Designing a minibinder for Nocardia RNA polymerase subunit beta

A phenylalanine stands on a short helix at this site, with small hydrophobic residues beside it and arginines scattered over the surrounding surface. The target is the beta subunit of DNA-directed RNA polymerase from Nocardia, possibly just one domain of it. Every structure and binding effect here is a computational prediction, not a measurement.

Target sequence: MSVCDFYRRVCDLPAEVNPPHLGRITLRAGRVCGLMMPAFIGSEVKAWMHRAGQQTGPVLTHPRSQRWTFLTAPDLPEDIRLFAEMSRLSVSILRAGEIALPGPGQRPGLFRAWVHPPRDPYRPQGRLVVEAIRRCAAQHTRQRWAVKAPPPVPPQAGR

The starting binder has 71 residues, two helices and no reliably placed position on the target: MDEDFDEDDIVLITRFLRQLKWFKKFAKKVRNSKGNPEKRREDKKLLAEIERGLRAQAKELRKIFKSEDDD

Predicted complex (target, then binder):
């Protein structure tokens, strides 16, 4: 069974080889969504979910960007306040477009890898991962996770 | 792509640009709104939070591409 077939048939991920001559495997977001965050946030979220007795589901790492992506169900609402909250925490909600998956045509461990590989069709609800993000943020100071405002300068005060 | 440019980098840039487009639309709506002053103040506060998040994401993207420029 090819890696792409494993993702599609065993893991129920909408994966395809694209483009075929490069052997790249991509997932088209839609019925599978993602929550992409800095790796240090992702590691705390994963640990919190485990302590809470929750399966994290598939989690990608992107070593070059130092980001983790949790693959989730498509349950999160399109809501401006949720968007603002996630942006403040450097979390991106992936609802469309393509997500690169590990495949045989890439260097091992350098580009795309699994923090937690998919083994079955299970994916958590996005709301569970957002809850974990919120709980981890509440345990730590906002300065550690949240983006700081730039230093004040007189011209910016009169925006 | 045969170079060091990763397809993941294109996805990151595209995601960021999509967020900027949305932010620009929301900022325009707030600038043009003529409603409740309290709601307008809250919306401006929300805009500032989103902007801070986008600026941090932009800094992270610059770090990703910096190693390419420094080589």
């Amino acid at each position: 069974m090819s890696v792409c077939d494993f993702y599609r048939r065993v893991c129920d991920l909408p994966a395809e080889v694209n483009p075929p001559h490069l052997g790249r495997i991509t997932l088209r977001a839609g019925r599978v969504c993602g929550l992409m965050m800095p790796a240090f946030i992702g590691s705390e979220v994963k640990a919190w979910m485990h302590r809470a007795g929750q399966q994290t589901g598939p989690v990608l790492t992107h070593p070059r960007s130092q980001r983790w992506t949790f693959l989730t169900a498509p349950d999160l609402p399109e809501d401006i306040r949720l968007f603002a909250e996630m942006s403040r925490l450097s979390v991106s909600i992936l609802r469309a477009g393509e997500i690169a998956l590990p495949g045989p045509g890439q260097r091992p461990g350098l580009f795309r890898a699994w923090v937690h590989p998919p083994r079955d069709p299970y994916r958590p609800q996005g709301r569970l991962v957002v809850e974990a993000i919120r709980r981890c943020a509440a345990q730590h100071t906002r300065q550690r996770w949240a983006v700081k405002a730039p230093p004040p300068v007189p011209p910016q005060a009169g925006r | 792509m045969d170079e060091d440019f990763d397809e993941d980098d294109i996805v990151l840039i595209t995601r960021f640009l999509r967020q900027l487009k949305w932010f620009k639309k929301f900022a325009k709506k707030v600038r043009n709104s003529k409603g409740n002053p309290e709601k307008r103040r809250e919306d401006k506060k929300l805009l500032a939070e989103i902007e801070r998040g986008l600026r941090a994401q932009a800094k992270e993207l610059r770090k990703i591409f910096k190693s390419e420029d420094d080589d």

Mutations are always in the binder. Each variant is built on, and compared with, the current lead, which at first is the starting design.

1. Q57->K and E60->W add a positive charge to helix 2 and trade an acid for a bulky aromatic ring. Neither original residue has a dependable contact. The predicted call is reduced binding. The variant also fails to dock convincingly, so the contacts offer no explanation, and we drop it.

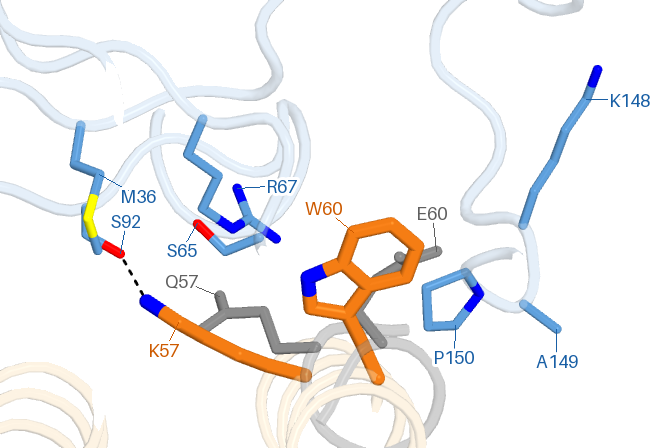
Q57->K and E60->W near target M36, S65, R67 and S92, with old side chains gray, new ones orange and target residues blue. Here and below, any dashes link polar atoms that lie close in one sampled model; the text counts only contacts that most of the models share.

2. E51->Q, R52->N and A56->I remove opposite charges and enlarge a hydrophobic side chain in helix 2, all at positions without known partners. This variant is predicted to bind about as well as the current lead. I56 grazes target P150, while Q51 and N52 find nothing lasting. We keep the starting sequence.

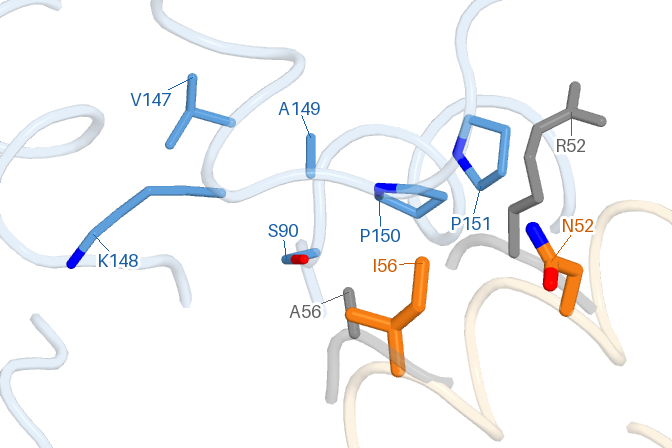
A56->I and R52->N, shown with target S90 and the stretch from V147 to P151.

3. M1->L changes the N-terminus, while L46->K and R52->S move a positive charge along helix 2. None has an established contact to lose. With these three, modelled binding gets worse. The placement stays too uncertain to suggest a cause, and none is kept.

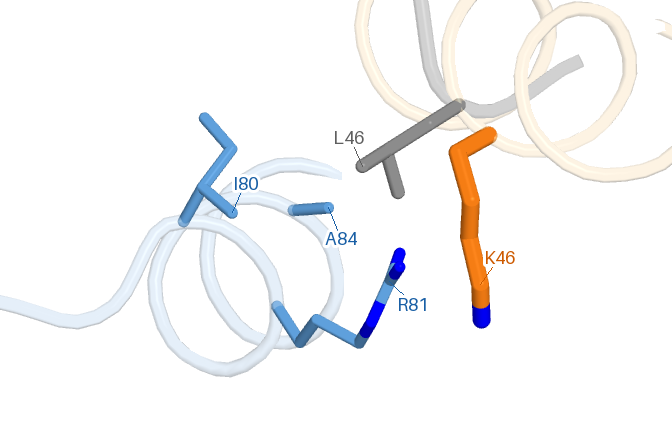
L46->K beside target I80, R81 and A84.

4. M1->Y comes with V11->K in helix 1 and I50->L in helix 2, again with no reliable starting contacts. What they produce is weaker predicted binding. No trustworthy complex emerges, and we cannot separate their effects. The current lead stands.

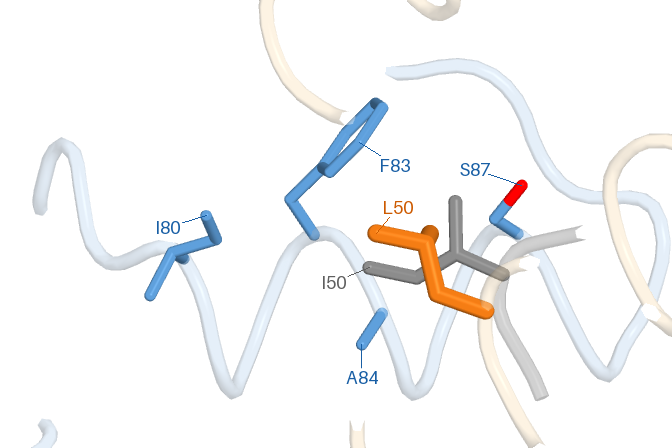
I50->L beside target I80, F83, A84 and S87.

5. E7->Q neutralizes a helix 1 acid with no assigned partner. When you put it into the binder, predicted affinity roughly holds. Q7 only brushes target R24 and R112, apparently too lightly to matter, and is not carried forward.

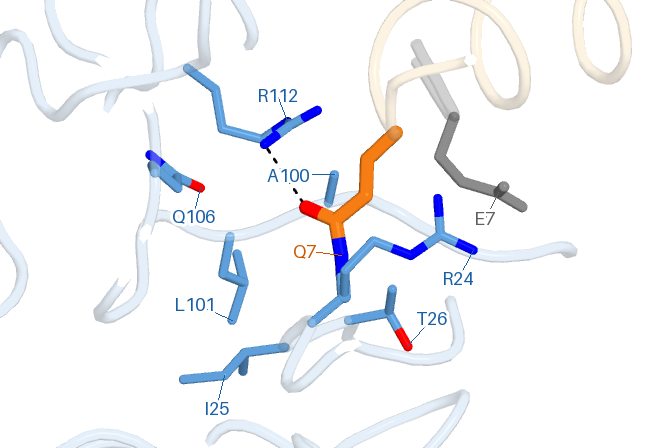
E7->Q with target residues including R24, T26, A100 and R112.

6. F5->Y adds a hydroxyl to a ring in the N-terminal loop that has no known contact. The prediction is essentially no effect on binding. Y5 makes no persistent contact, which probably explains the indifference, and the current lead keeps F5.

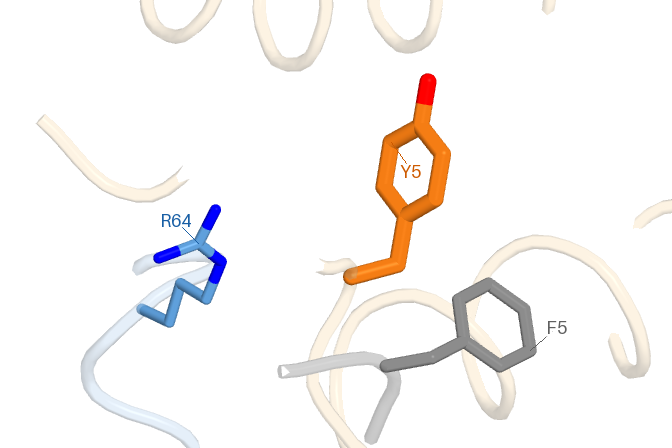
F5->Y with target R64.

7. L12->N makes a helix 1 position polar, and I50->L shifts a side-chain branch in helix 2. Neither has a defined partner beforehand. The pair is expected to leave the binder less able to bind. Docking remains unresolved, and we discard it. Both variants containing L50 have lost ground, but neither isolates it.

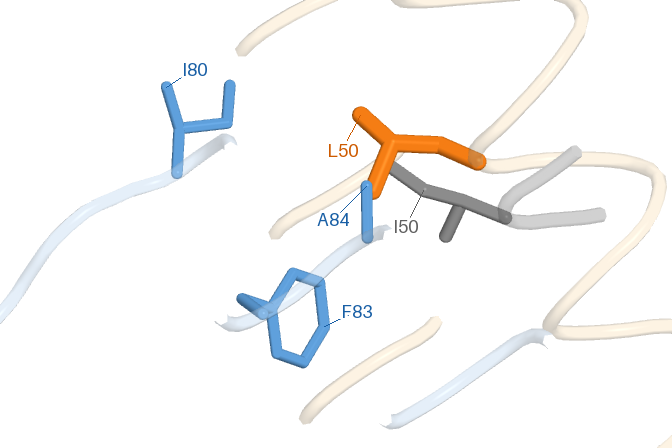
I50->L against target I80, F83 and A84.

8. D2->P stiffens the N-terminal loop, R15->K preserves a positive charge in helix 1, and E60->D shortens an acid in helix 2. Their earlier contacts are undetermined. Here, computed binding stays about where it was. K15 rests against target M36 and L94, D60 forms a salt bridge with target R67, and P2 has no stable partner. These plausible contacts bring no clear gain, so the current lead remains.

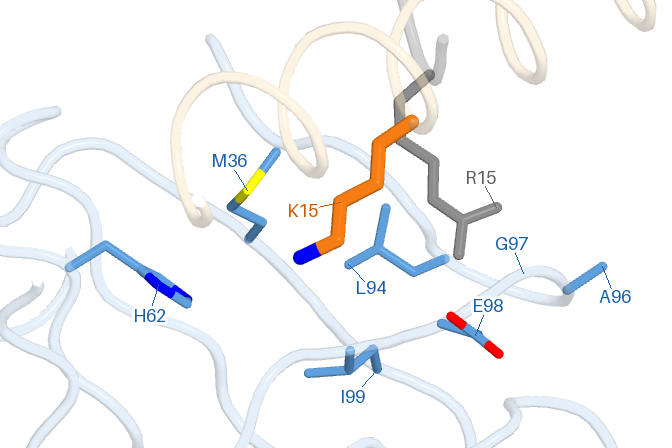
R15->K among target residues including M36, L94 and E98.

9. V11->K, L46->N and E49->D introduce a lysine in helix 1, and a polar amide and a shorter acid in helix 2. The old residues have no dependable contacts. The result is tighter predicted binding, and the complex now takes a definite arrangement. K11 forms a salt bridge with target E98, N46 lies against target I80 and A84, and D49 packs and pairs with target R88. Complementary charges on both helices may help fix the orientation. K11 also appeared in the losing variant 4, so the credit belongs to the combination, which becomes the current lead.

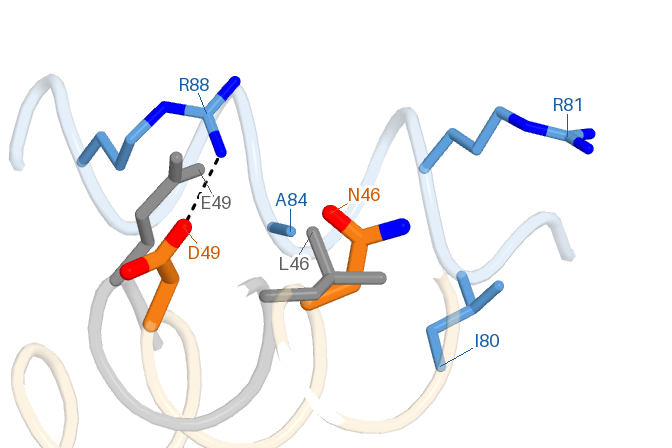
L46->N and E49->D with target I80, R81, A84 and R88.

10. Next come D8->K, R15->V and I50->R. In helix 1, D8 lies against target R112, while R15 packs on target L94 and hydrogen-bonds to the E98 backbone, despite sitting near the positive R112. In helix 2, I50 covers target F83 and A84. Predicted affinity falls sharply, and the defined docking disappears. Each mutation is suspect: lysine could repel R112, valine cannot supply that side-chain hydrogen bond, and arginine brings charge to a hydrophobic patch. All are rejected.

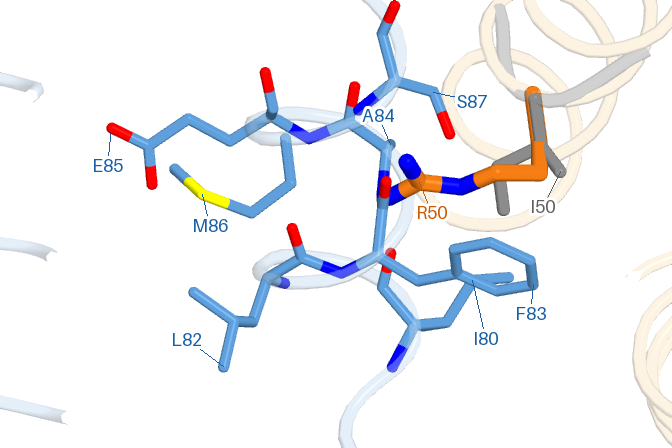
I50->R near target I80, F83, A84 and S87, with the variant laid onto the earlier design's pose.

11. Q57->R alone replaces a helix 2 glutamine that just reaches target S92. The predicted call is enhanced binding. R57 packs against target R67 despite their like charges, and elsewhere binder L12 meets target H62 and binder I64 meets target R64. Arginines can stack their flat guanidinium groups, and the neighboring binder E60 may offset the repulsion. Lysine here, in variant 1, had neither that shape nor that acid. R57 joins the current lead.

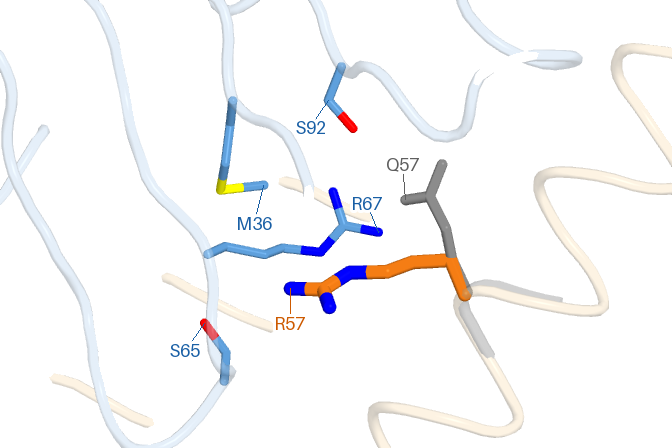
Q57->R with target M36, S65, R67 and S92.

12. F26->I shrinks a helix 1 residue that spans target D79, I80 and F83, while E60->Y replaces the acid paired with target R67. This variant is predicted to be far less able to bind, and it has no reliable placement. Isoleucine probably cannot cover the same surface, and tyrosine cannot form the salt bridge. Both aromatic replacements at position 60 accompany losses, whereas aspartate accompanied little change, though none was tested alone. We retain F26 and E60.

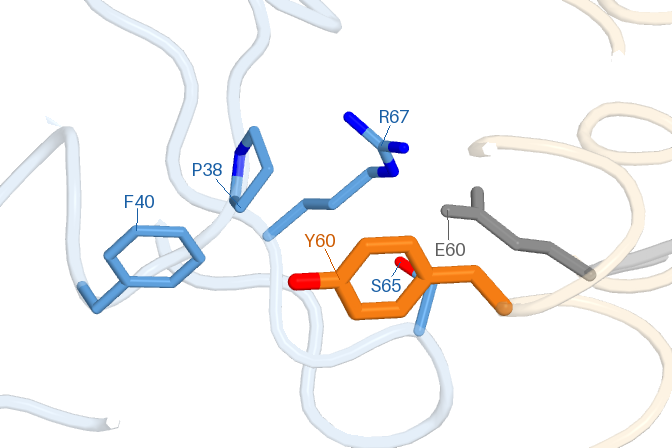
E60->Y near target P38, F40, S65 and R67.

13. F5->L alters a loop residue with no lasting contact, and W22->K replaces a helix 1 ring resting on target E78 and F83. With this pair, modelled binding gets better. L5 remains unengaged. K22 still packs on F83, presumably through its aliphatic stem, but loses the E78 contact and sits near the positive target R95. The contacts do not explain the gain, although they suggest a ring is dispensable here. Both mutations enter the current lead.

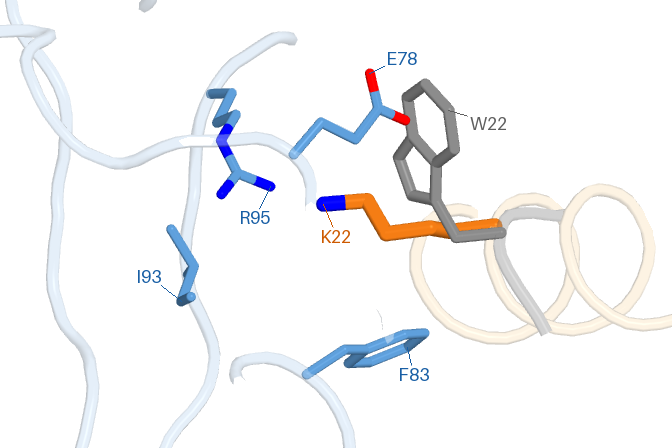
W22->K with target E78, F83, I93 and R95.

14. L47->E and I50->P change helix 2 where L47 touches target I80 and I50 touches target F83 and A84. What they produce is much weaker predicted binding. The binder docks differently, with neither new residue holding a contact. Glutamate is a poor partner for isoleucine, and proline can disrupt a helix, so either could undo this hydrophobic packing. We keep neither.

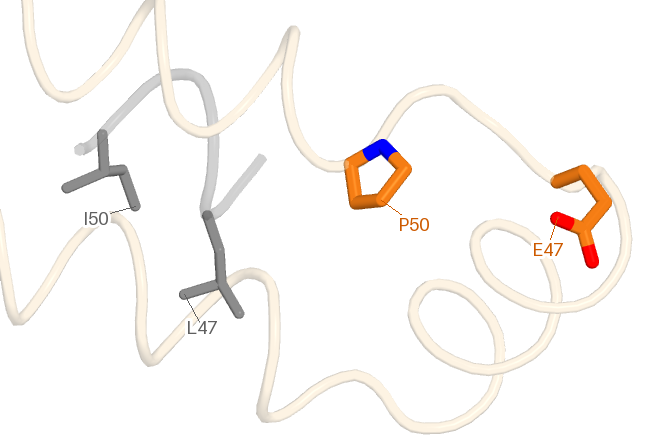
I50->P and L47->E, with the old binder laid onto the new pose and no target residue close enough to draw.

15. D8->L and F23->L in helix 1 accompany I50->T in helix 2. D8 skims target H62, F111 and R112, F23 skims target F83, and I50 sits on target F83 and A84. When you put these in, predicted affinity drops steeply and the docking becomes uncertain. Smaller, more polar threonine probably covers the patch poorly, while leucine removes an acid near R112. Every replacement of I50 has accompanied a loss, suggesting that its shape matters as well as its hydrophobicity, but always alongside other mutations. The current lead stands.

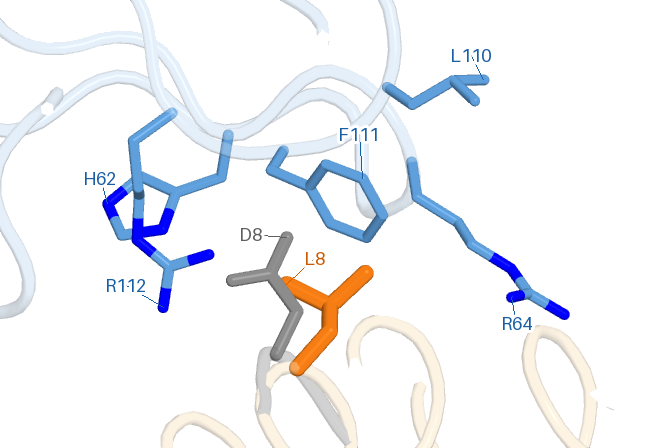
D8->L among target H62, R64, L110, F111 and R112.

16. D2->N neutralizes a loop acid and A56->K adds a long basic side chain to helix 2. Neither old residue touches the target consistently. The prediction is enhanced binding. N2 stays free, K56 only grazes target S90, and the salt bridge between binder K11 and target E98 is lost. These contacts do not account for the improvement. Both mutations are kept.

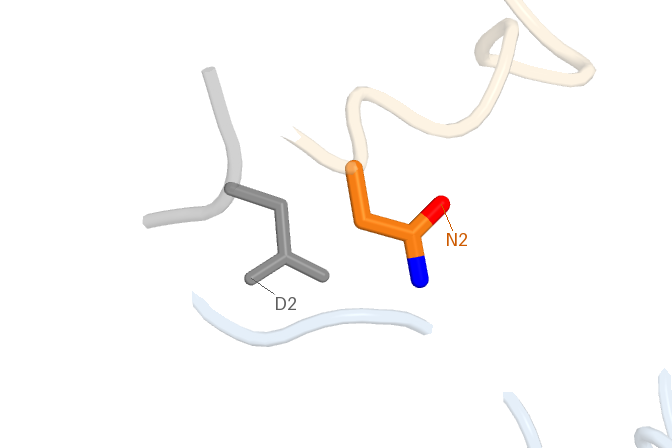
D2->N, with the old binder laid onto the new pose and no target residue near enough to show.

That last variant is the best overall, with a confidently modelled interface and far better predicted binding than the start. It carries D2->N, F5->L, V11->K, W22->K, L46->N, E49->D, A56->K and Q57->R.

Final sequence: MNEDLDEDDIKLITRFLRQLKKFKKFAKKVRNSKGNPEKRREDKKNLADIERGLRKRAKELRKIFKSEDDD

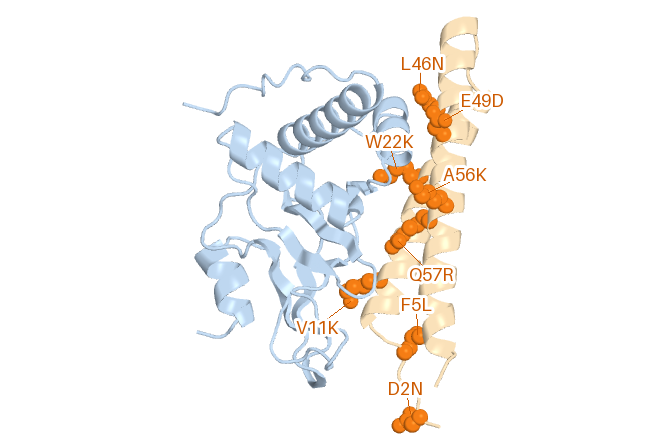
The whole final complex, with the target pale blue, the binder pale orange and side chains that differ from the start as orange spheres.

For this target, the predictions favor hydrophobic cover over the helix bearing I80, F83 and A84. Binder F26, L47 and I50 provide it, with K22 and N46 alongside. Around that patch, they favor acids facing the target's arginines: binder D49 for R88, E60 for R67, D8 for R112, and D6, D9 and E68 for R64. Long polar side chains suit the target's strands and adjoining loop, where binder R15 and Q19 hydrogen-bond to the backbones of E98 and I93, and K11 and R18 rest on A100 and A96. Binder R57, against target R67, is the only gain isolated to one mutation, and shows that a like charge can be acceptable.

The predictions argue against shrinking binder F26, charging L47, replacing I50, shortening R15 to valine, or removing the acids at positions 8 and 60. Those warnings all come from combined mutations, so each is an inference about the individual position.